# Editing an antibody Fv against a bacterial transcriptional regulatory protein

The target is a bacterial transcriptional regulatory protein: MEPMNRKIAARCLAELGNLTRLDIYRLLVRAGPPGLSITDIQTRLDVPASTLAFHLRGLVTAGLVAQEKNGRTVICRARYDRMDGVIAFLREHCCEGFASDAPAAATRRAS

We start from this Fv, its heavy (H:) and light (L:) chains each numbered sequentially: VH: QITLKESGPTLVKPTQTLTLTCTVSGFSDEDSIDHWIRQPPGKALEWLGVIIDGEATDYNAAFMSRLTITKDNSKNQVVLTMNNMDPVDTATYYCARDSGSSLALAYWGQGTLVTVSS VL: DIQMTQSPSSLSASVGDRVTITCKASQDISLYLAWYQQKPGKAPKLLIYDADSRETGVPDRFSGSGYGTDFTFTISSLQPEDIATYFCQQYDNLPFTFGQGTKLEIK

The predicted pose of the binder on its target:
């Protein structure tokens, strides 16, 4: 898995900015580690097969969903580690501020 | 590193069925998204349809009654069948595929001009 | 279906000029916008994907920007070999749809 950077983070966020892909992802989060078959997802979301296949491929390509083939069945699972990476990237350097912009004595007295 | 090439007839009579084959050479992923796109002379590109992972298909609504896209994974071939050809279907036909890192069309065949006339 | 409206339909510019082409989507497509170059008798060539990312081997004079519905393609310094038709294309949803193209000529 490629290390997190701003382009990967932006791609993951853009994937989830589509309502169909968001619904797929949230359904898989709800399902947890057992995952759902493609048929289960299709039935629960009531979307055309081609629509589901297209958006699942986008989610898989972004690393947000993993698929495991078992014969004719494909089980889909949310990749929590990818989303945790995006969240960590967004929070990186939280609350550090920017050095040298204000007098240090003034800022030290704030609570 | 992968190469796509369209093959099939270049002249078809009105009402006949067109069959075009896209042969994929080089390293190829079985879980691919394969598109057919055409371009009438001097006109914009028209998306015809897609086959996803060799199974799920979707077609442009304007053509969907006449189109079938299938894939033979053992031969790395994607086949377009288009029924009831008409002179307005004269175009260059392309197969195209994504790169795997995005769904943009990174790989295109060279295209084949299909002329529909009596 | 998502309509892609491209402007201008044709453009004449001199070598060294900055060239800008715009593309507008009929609905929000996030970053799922590609730009292609097509020379006469040739297949389209992918230049820009995900709105602003250059495909491998594409010169850095080609760039893209935008998000949502409004997108821009720029050639920072036009070269003689850049004579072609340029197309935008969305891949946020099926069916894939293309702009009508911009024919670029050197004057």
């Amino acid at each position: 898995m490629e290390p997190m950077n701003r382009k990967i983070a932006a791609r993951c966020l853009a994937e989830l900015g589509n309502l169909t892909r968001l619904d797929i992802y949230r359904l898989l989060v709800r399902a947890g580690p057992p995952g759902l078959s493609i048929t289960d997802i299709q039935t629960r979301l009531d979307v055309p097969a081609s629509t589901l296949a297209f958006h699942l491929r986008g989610l898989v390509t972004a690393g947000l969903v993993a698929q495991e083939k078992n014969g004719r069945t494909v089980i889909c699972r949310a990749r929590y580690d990818r989303m945790d990476g995006v969240i960590a990237f967004l929070r990186e350097h939280c609350c550090e501020g920017f050095a040298s912009d204000a007098p240090a004595a003034a800022t030290r007295r704030a609570s | 590193q992968i190469t796509l090439k369209e093959s099939g007839p270049t002249l078809v009579k009105p009402t006949q069925t067109l069959t075009l084959t896209c042969t994929v050479s080089g390293f190829s992923d079985e879980d691919s998204i394969d598109h057919w796109i055409r371009q009438p002379p001097g006109k914009a590109l028209e998306w015809l349809g897609v086959i996803i992972d060799g199974e799920a298909t979707d077609y442009n609504a304007a053509f969907m009654s006449r189109l079938t896209i299938t894939k033979d994974n053992s031969k790395n071939q994607v086949v377009l069948t288009m029924n009831n050809m008409d002179p307005v279907d004269t175009a260059t036909y392309y197969c195209a595929r994504d790169s795997g890192s995005s769904l943009a069309l990174a790989y295109w065949g060279q295209g084949t001009l299909v002329t529909v006339s009596s | 279906d998502i309509q892609m409206t491209q402007s201008p339909s044709s453009l004449s510019a001199s070598v060294g000029d900055r060239v800008t082409i715009t593309c507008k989507a009929s609905q929000d497509i996030s970053l799922y916008l590609a730009w292609y170059q097509q020379k006469p008798g040739k297949a389209p060539k992918l230049l820009i994907y995900d709105a602003d990312s250059r495909e491998t081997g594409v010169p850095d004079r080609f760039s893209g920007s935008g998000y949502g519905t409004d997108f821009t393609f720029t050639i920072s310094s036009l070269q003689p070999e850049d004579i072609a038709t340029y197309f935008c294309q969305q891949y946020d949803n099926l069916p894939f749809t293309f702009g009508q193209g911009t024919k670029l000529e050197i004057k």

Every structure and outcome here is a computed prediction, and none is measured.

1. We begin with H:Ile33 to Val, H:Gly100 to Tyr and L:Asn93 to Ser, which together are predicted to weaken binding. The valine still rests against the target's Arg57, and the tyrosine joins it there, but the salt bridge from H:Asp53 to that arginine disappears. The shorter serine also gives up a hydrogen bond to target His55. Either loss could matter. The starting design remains the template, the best design so far, on which we make the next edits.

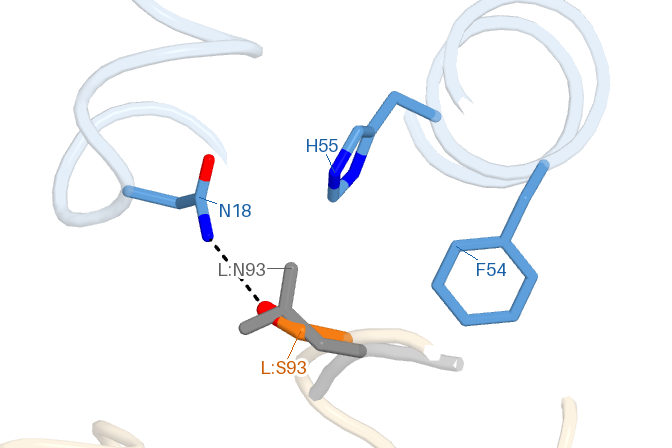
L:Asn93 to Ser, with the old side chain in gray, the new one in orange, and target Asn18, Phe54 and His55 in blue. Each close-up shows one of several predicted models, with close polar atoms joined by dashes; the description keeps to bonds found in a majority of the models.

2. L:Tyr32 to Phe, on its own, comes out ahead in the prediction. In CDR-L1, the tyrosine lies against target Arg11, Ala14, Glu15 and Arg21 and hydrogen-bonds to Glu15. Phenylalanine has no hydroxyl, so it simply packs against Ala14 and Glu15, while L:Leu31 gains contact with target Ala10 and H:Leu103 with Arg57. Perhaps taking the hydroxyl out of water costs more than its bonds repay. We carry this edit forward.

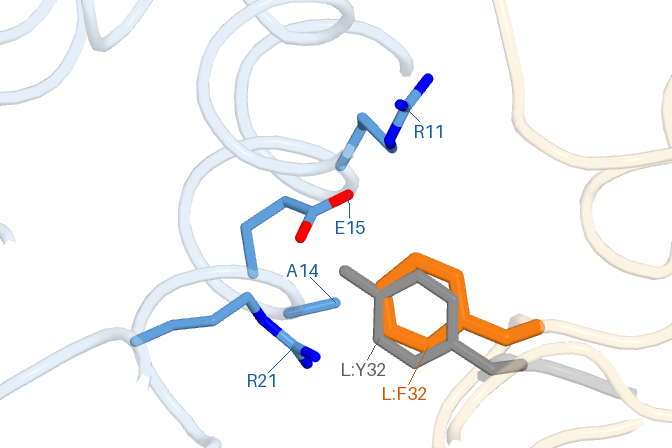
L:Tyr32 to Phe beside target Arg11, Ala14, Glu15 and Arg21.

3. Pairing L:Leu31 to Gln with L:Leu94 to Val gives a far poorer predicted binder. In the template, L:Leu31 covers target Ala10, Arg11 and Ala14, and L:Leu94 in CDR-L3 leans on Phe54. The variant cannot be placed on the target with confidence, so we have no new contacts to read. Making one leucine polar and shortening the other plausibly erodes hydrophobic packing. Both leucines stay.

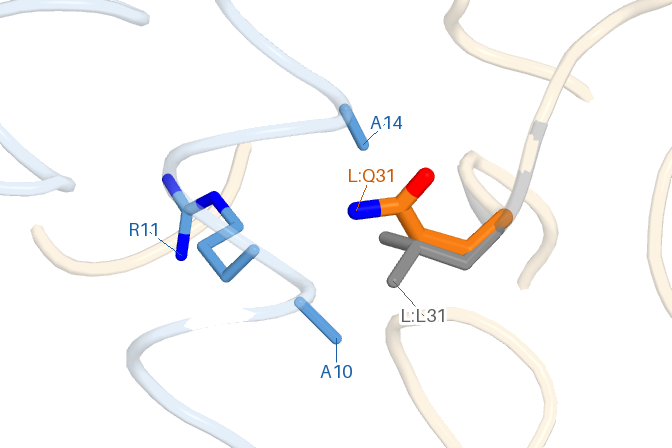
L:Leu31 to Gln, with the variant laid onto the template's pose near target Ala10, Arg11 and Ala14.

4. H:Leu103 to His and L:Ser53 to Asp are jointly predicted to strengthen binding. The CDR-H3 leucine packs against target Phe54, Arg57 and Gly58; histidine stays against the first two and adds a hydrogen bond to the Phe54 backbone. In CDR-L2, the serine only grazes target Lys7, whereas aspartate forms a salt bridge with it, as its neighbor L:Asp52 now does too. L:Phe32 also reaches target Arg21, and L:Asp92 bonds to Asn18. Each edit makes chemical sense, though we cannot divide the credit. Both enter the template.

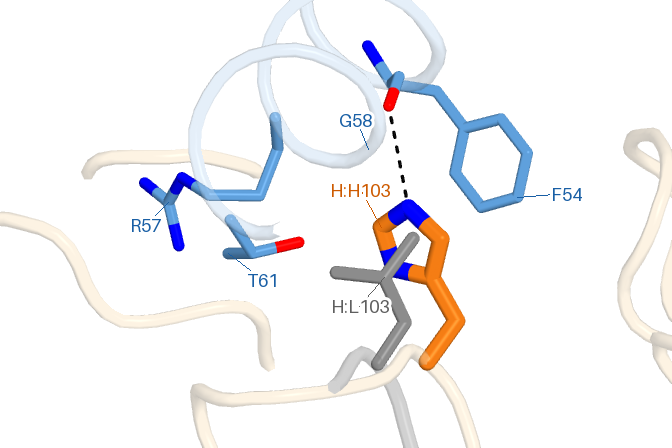
H:Leu103 to His among target Phe54, Arg57, Gly58 and Thr61.

5. With H:Ile52 to Trp and H:Asp58 to Ser, both in CDR-H2, the design falls far behind in the prediction. Tryptophan covers target Ala53 and Phe54 as isoleucine does, and serine trades packing against Ser50 for a bond to its backbone. Elsewhere, H:Asp31 and H:Asp53 lose their polar links to target Arg57, and H:His103 its bond to Phe54. The bulky ring may be nudging the heavy chain out of position. We keep neither edit.

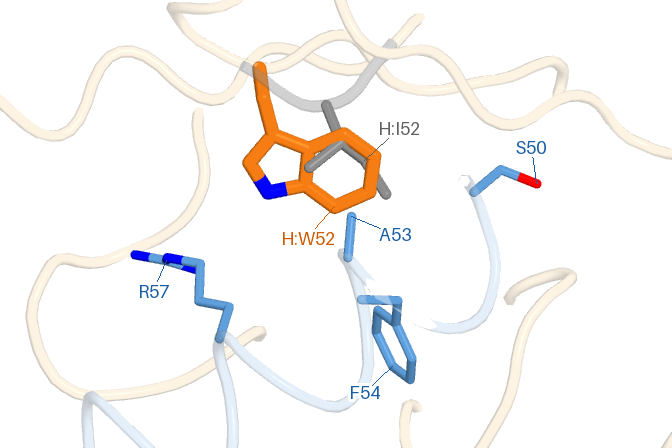
H:Ile52 to Trp with target Ser50, Ala53, Phe54 and Arg57.

6. Next come H:Ile52 to Tyr, H:Thr57 to Gln and H:Gly100 to His, a set predicted to be strongly deleterious. Tyrosine retains the packing against target Ala53 and Phe54, and the other two positions remain at the fringe. Target Arg57 changes partners, losing its bonds with H:Asp31 and H:Asp53 and gaining H:Asp98 and H:Ser99. Again an aromatic at H:52 accompanies a disturbance around that arginine, which suggests crowding, although neither round isolates it. The template stands.

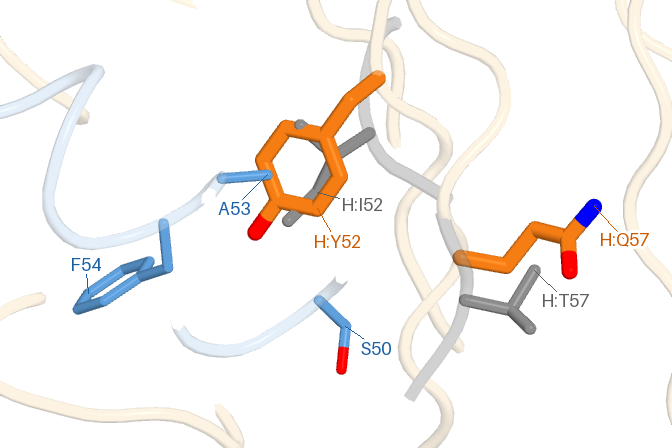
H:Ile52 to Tyr and H:Thr57 to Gln near target Ser50, Ala53 and Phe54.

7. The combination of H:Ile33 to Leu, H:Thr57 to Ile and L:Phe32 to Met is a poorer predicted binder. Leucine keeps target Arg57 and adds Phe54, while isoleucine, like threonine, only skims Ser50. Methionine holds on to Ala14 and Glu15 but no longer reaches Arg21. A flexible chain may fill that space less well than a flat ring, but these small differences do not clearly explain the result. We set all three aside.

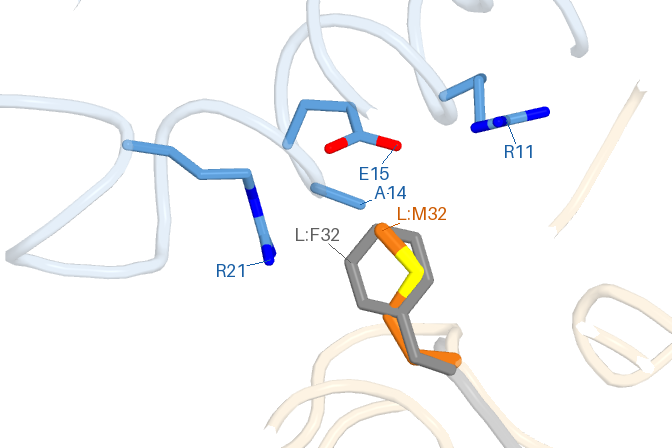
L:Phe32 to Met facing target Arg11, Ala14, Glu15 and Arg21.

8. L:Asp53 to Ser together with L:Leu94 to Pro is predicted to weaken binding greatly. Returning to serine removes the salt bridge to target Lys7. Proline still meets Phe54 and adds Thr51, but H:His103 loses its bond to the Phe54 backbone and its packing against Arg57, bonding to target Glu15 instead. Both the missing charge and a stiffened CDR-L3 could contribute. The template is unchanged.

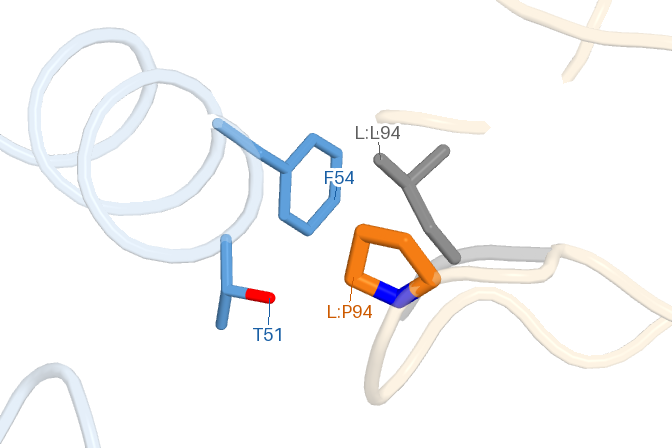
L:Leu94 to Pro next to target Thr51 and Phe54.

9. A single edit in CDR-L2, L:Asp50 to Gly, comes out far behind in the prediction. The aspartate forms a salt bridge with target Arg11, whereas glycine makes no lasting contact. Over on the heavy chain, H:Asp31 also loses its backbone hydrogen bond to target Arg57. The cause may be less negative charge facing a basic helix, or a loop loosened by glycine. We retain the aspartate.

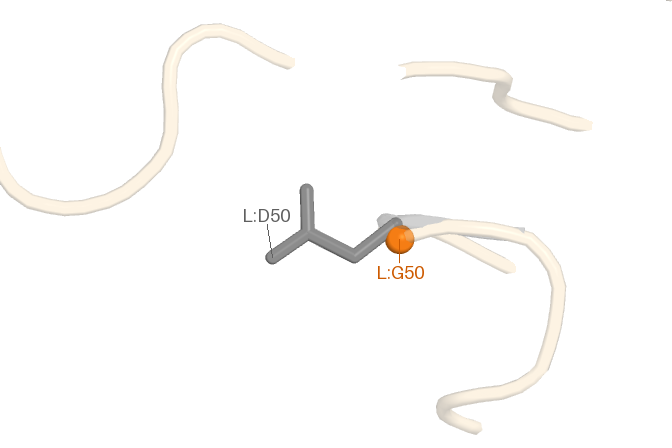
L:Asp50 to Gly, with the template laid onto the new pose and no target residue near enough to draw.

10. L:Leu31 to Ile and L:Asp53 to Asn yield a much poorer predicted binder. Leucine spans target Ala10 and Ala14, but isoleucine, branching closer to the backbone, reaches only Ala14. Asparagine offers Lys7 a neutral hydrogen bond in place of a salt bridge. L:Asp52 loses its bridge to that lysine too, and L:Ser30 leaves Ala14. Shape, charge or both seem to matter even in such conservative edits, and neither is kept.

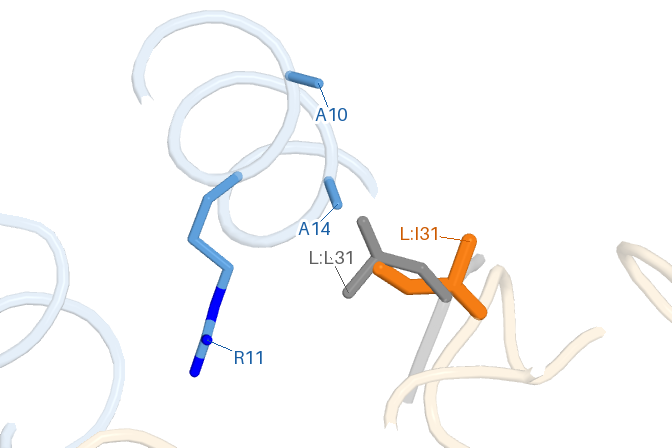
L:Leu31 to Ile alongside target Ala10, Arg11 and Ala14.

11. This round combines H:Asp31 to Glu, H:Thr57 to Arg and L:Asp53 to Gln, and predicted binding weakens sharply. In CDR-H1, the aspartate bonds to target Arg57 through its backbone and pairs with Lys69; the longer glutamate instead packs and pairs with Arg57. The new arginine stays peripheral, and glutamine lets go of target Lys7. H:His103 switches its bond to Glu15, as in round 8. A new salt bridge apparently cannot offset the other changes, so the template holds.

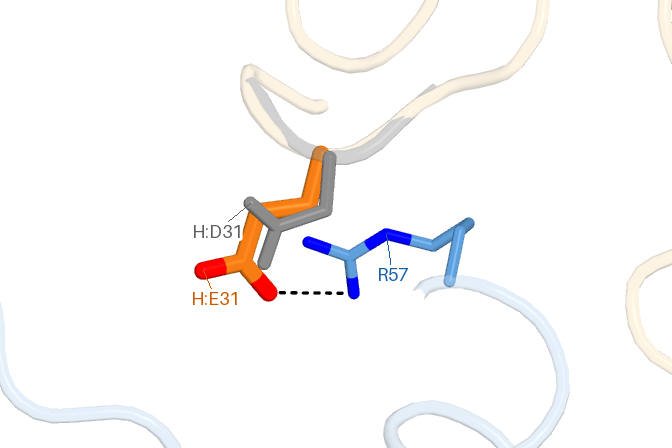
H:Asp31 to Glu near target Arg57, with the template laid onto the new pose.

12. Taken together, H:Asp31 to Ile, H:Ile52 to Pro and L:Leu31 to His are predicted to be highly deleterious. The original residues serve separate target patches: Arg57 and Lys69, Ala53 and Phe54, and Ala10 and Ala14, respectively. No reliable arrangement of the complex emerges, so we cannot tell whether the lost charge, the constrained backbone or the more polar ring is responsible. We discard the set.

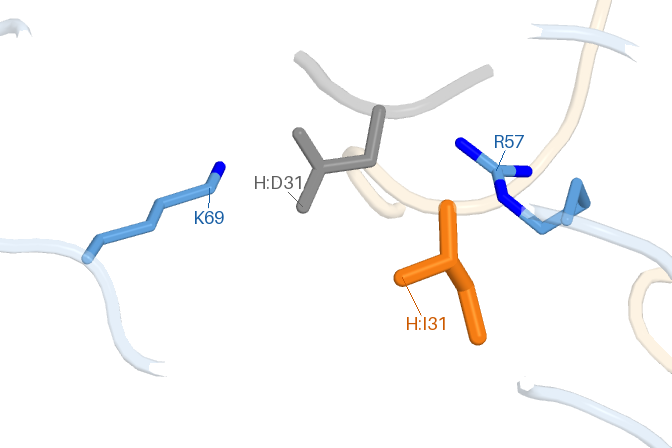
H:Asp31 to Ile, with the variant laid onto the template's pose beside target Arg57 and Lys69.

13. H:His103 to Asn, alone, comes out behind in the prediction. Asparagine still touches target Phe54, but lacks histidine's bond to that backbone and its packing against Arg57. H:Asp98 gains a salt bridge to the arginine without making up the difference. We can infer that polarity is not enough here, and that the ring supplies useful reach and surface. Histidine stays.

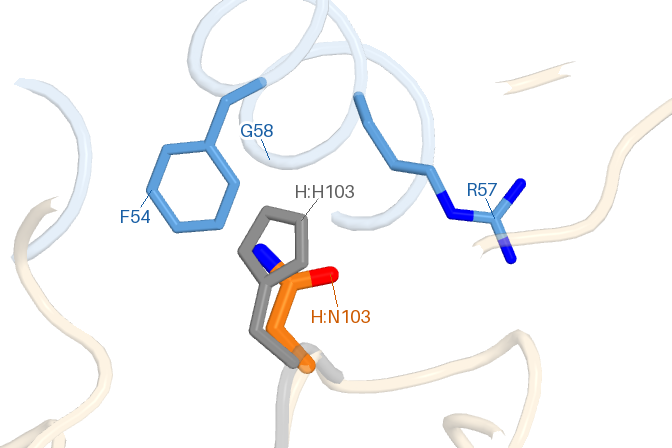
H:His103 to Asn with target Phe54, Arg57 and Gly58.

14. H:Ile33 to Pro with L:Ser30 to Arg makes a far poorer predicted binder. Proline preserves the contact with target Arg57, and arginine that with Ala14. However, the new positive charge sits close to target Arg21, which L:Phe32 no longer touches, and H:Asp31 and H:Asp53 lose their bonds to Arg57. Charge repulsion and a distorted CDR-H1 are both reasonable explanations. Neither edit goes forward.

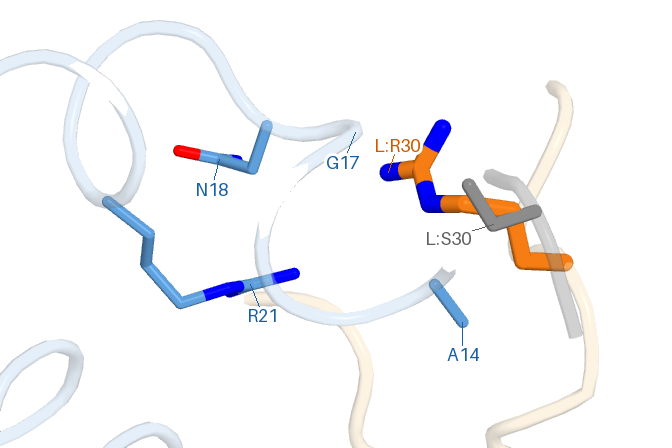
L:Ser30 to Arg near target Ala14, Gly17, Asn18 and Arg21.

15. H:Ile52 to Met, H:Ala56 to Ile and L:Asn93 to Asp are predicted to be beneficial as a group. Methionine keeps target Ala53 and Phe54 and extends to Ser50. Isoleucine settles against Ala49, Ser50 and Ala53, which alanine only brushes, and H:Asp58 gains a hydrogen bond to Ser50. L:Asp93 drops the bond to target Asn18 but keeps the one to His55 and now packs against it. Fuller coverage of this helix may explain the gain, though no edit is isolated. Meanwhile L:Phe32 leaves Arg21 and L:Asp50 loses its bridge to Arg11, so that bridge alone may not explain round 9. All three edits join the template.

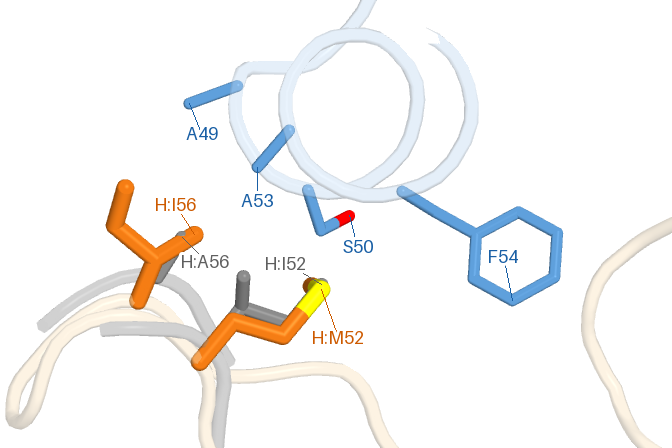
H:Ile52 to Met and H:Ala56 to Ile against target Ala49, Ser50, Ala53 and Phe54.

The best design overall carries the edits of rounds 2, 4 and 15, and is a far better predicted binder than the start, with a confidently modelled interface: VH: QITLKESGPTLVKPTQTLTLTCTVSGFSDEDSIDHWIRQPPGKALEWLGVIMDGEITDYNAAFMSRLTITKDNSKNQVVLTMNNMDPVDTATYYCARDSGSSHALAYWGQGTLVTVSS VL: DIQMTQSPSSLSASVGDRVTITCKASQDISLFLAWYQQKPGKAPKLLIYDADDRETGVPDRFSGSGYGTDFTFTISSLQPEDIATYFCQQYDDLPFTFGQGTKLEIK

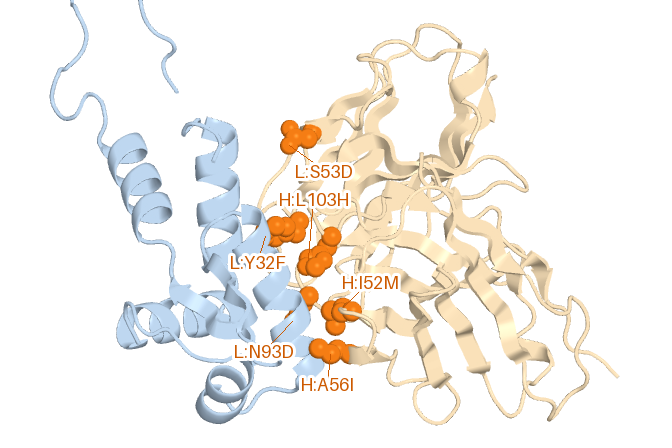
The whole final complex, with the target in pale blue, the binder in pale orange and the side chains that differ from the start as orange spheres.

So what does this target want? Around its Phe54, the predictions favor hydrophobic packing from H:Met52, L:Leu94 and L:Phe96, extended along the helix by H:Ile56. At H:103 they favor histidine, which both packs and bonds to the target backbone. Target Arg57 is held by H:Ile33, the backbone of H:Asp31 and the charge of H:Asp98.

Over target Ala10, Ala14 and Glu15, they favor the nonpolar L:Leu31 and L:Phe32, with acidic residues nearby: L:Asp52 and L:Asp53 for Lys7, L:Asp92 for Arg21, and aspartate over glycine at L:50. L:Asp93 supplies a hydrogen bond to target His55.

The predictions disfavor designs that remove the charge at L:53, bring a positive charge near target Arg21, place large aromatics at H:52, or put proline at the contact positions tried. Those cautions come from combined edits, so they are less certain than the single-edit lessons at L:32, L:50 and H:103.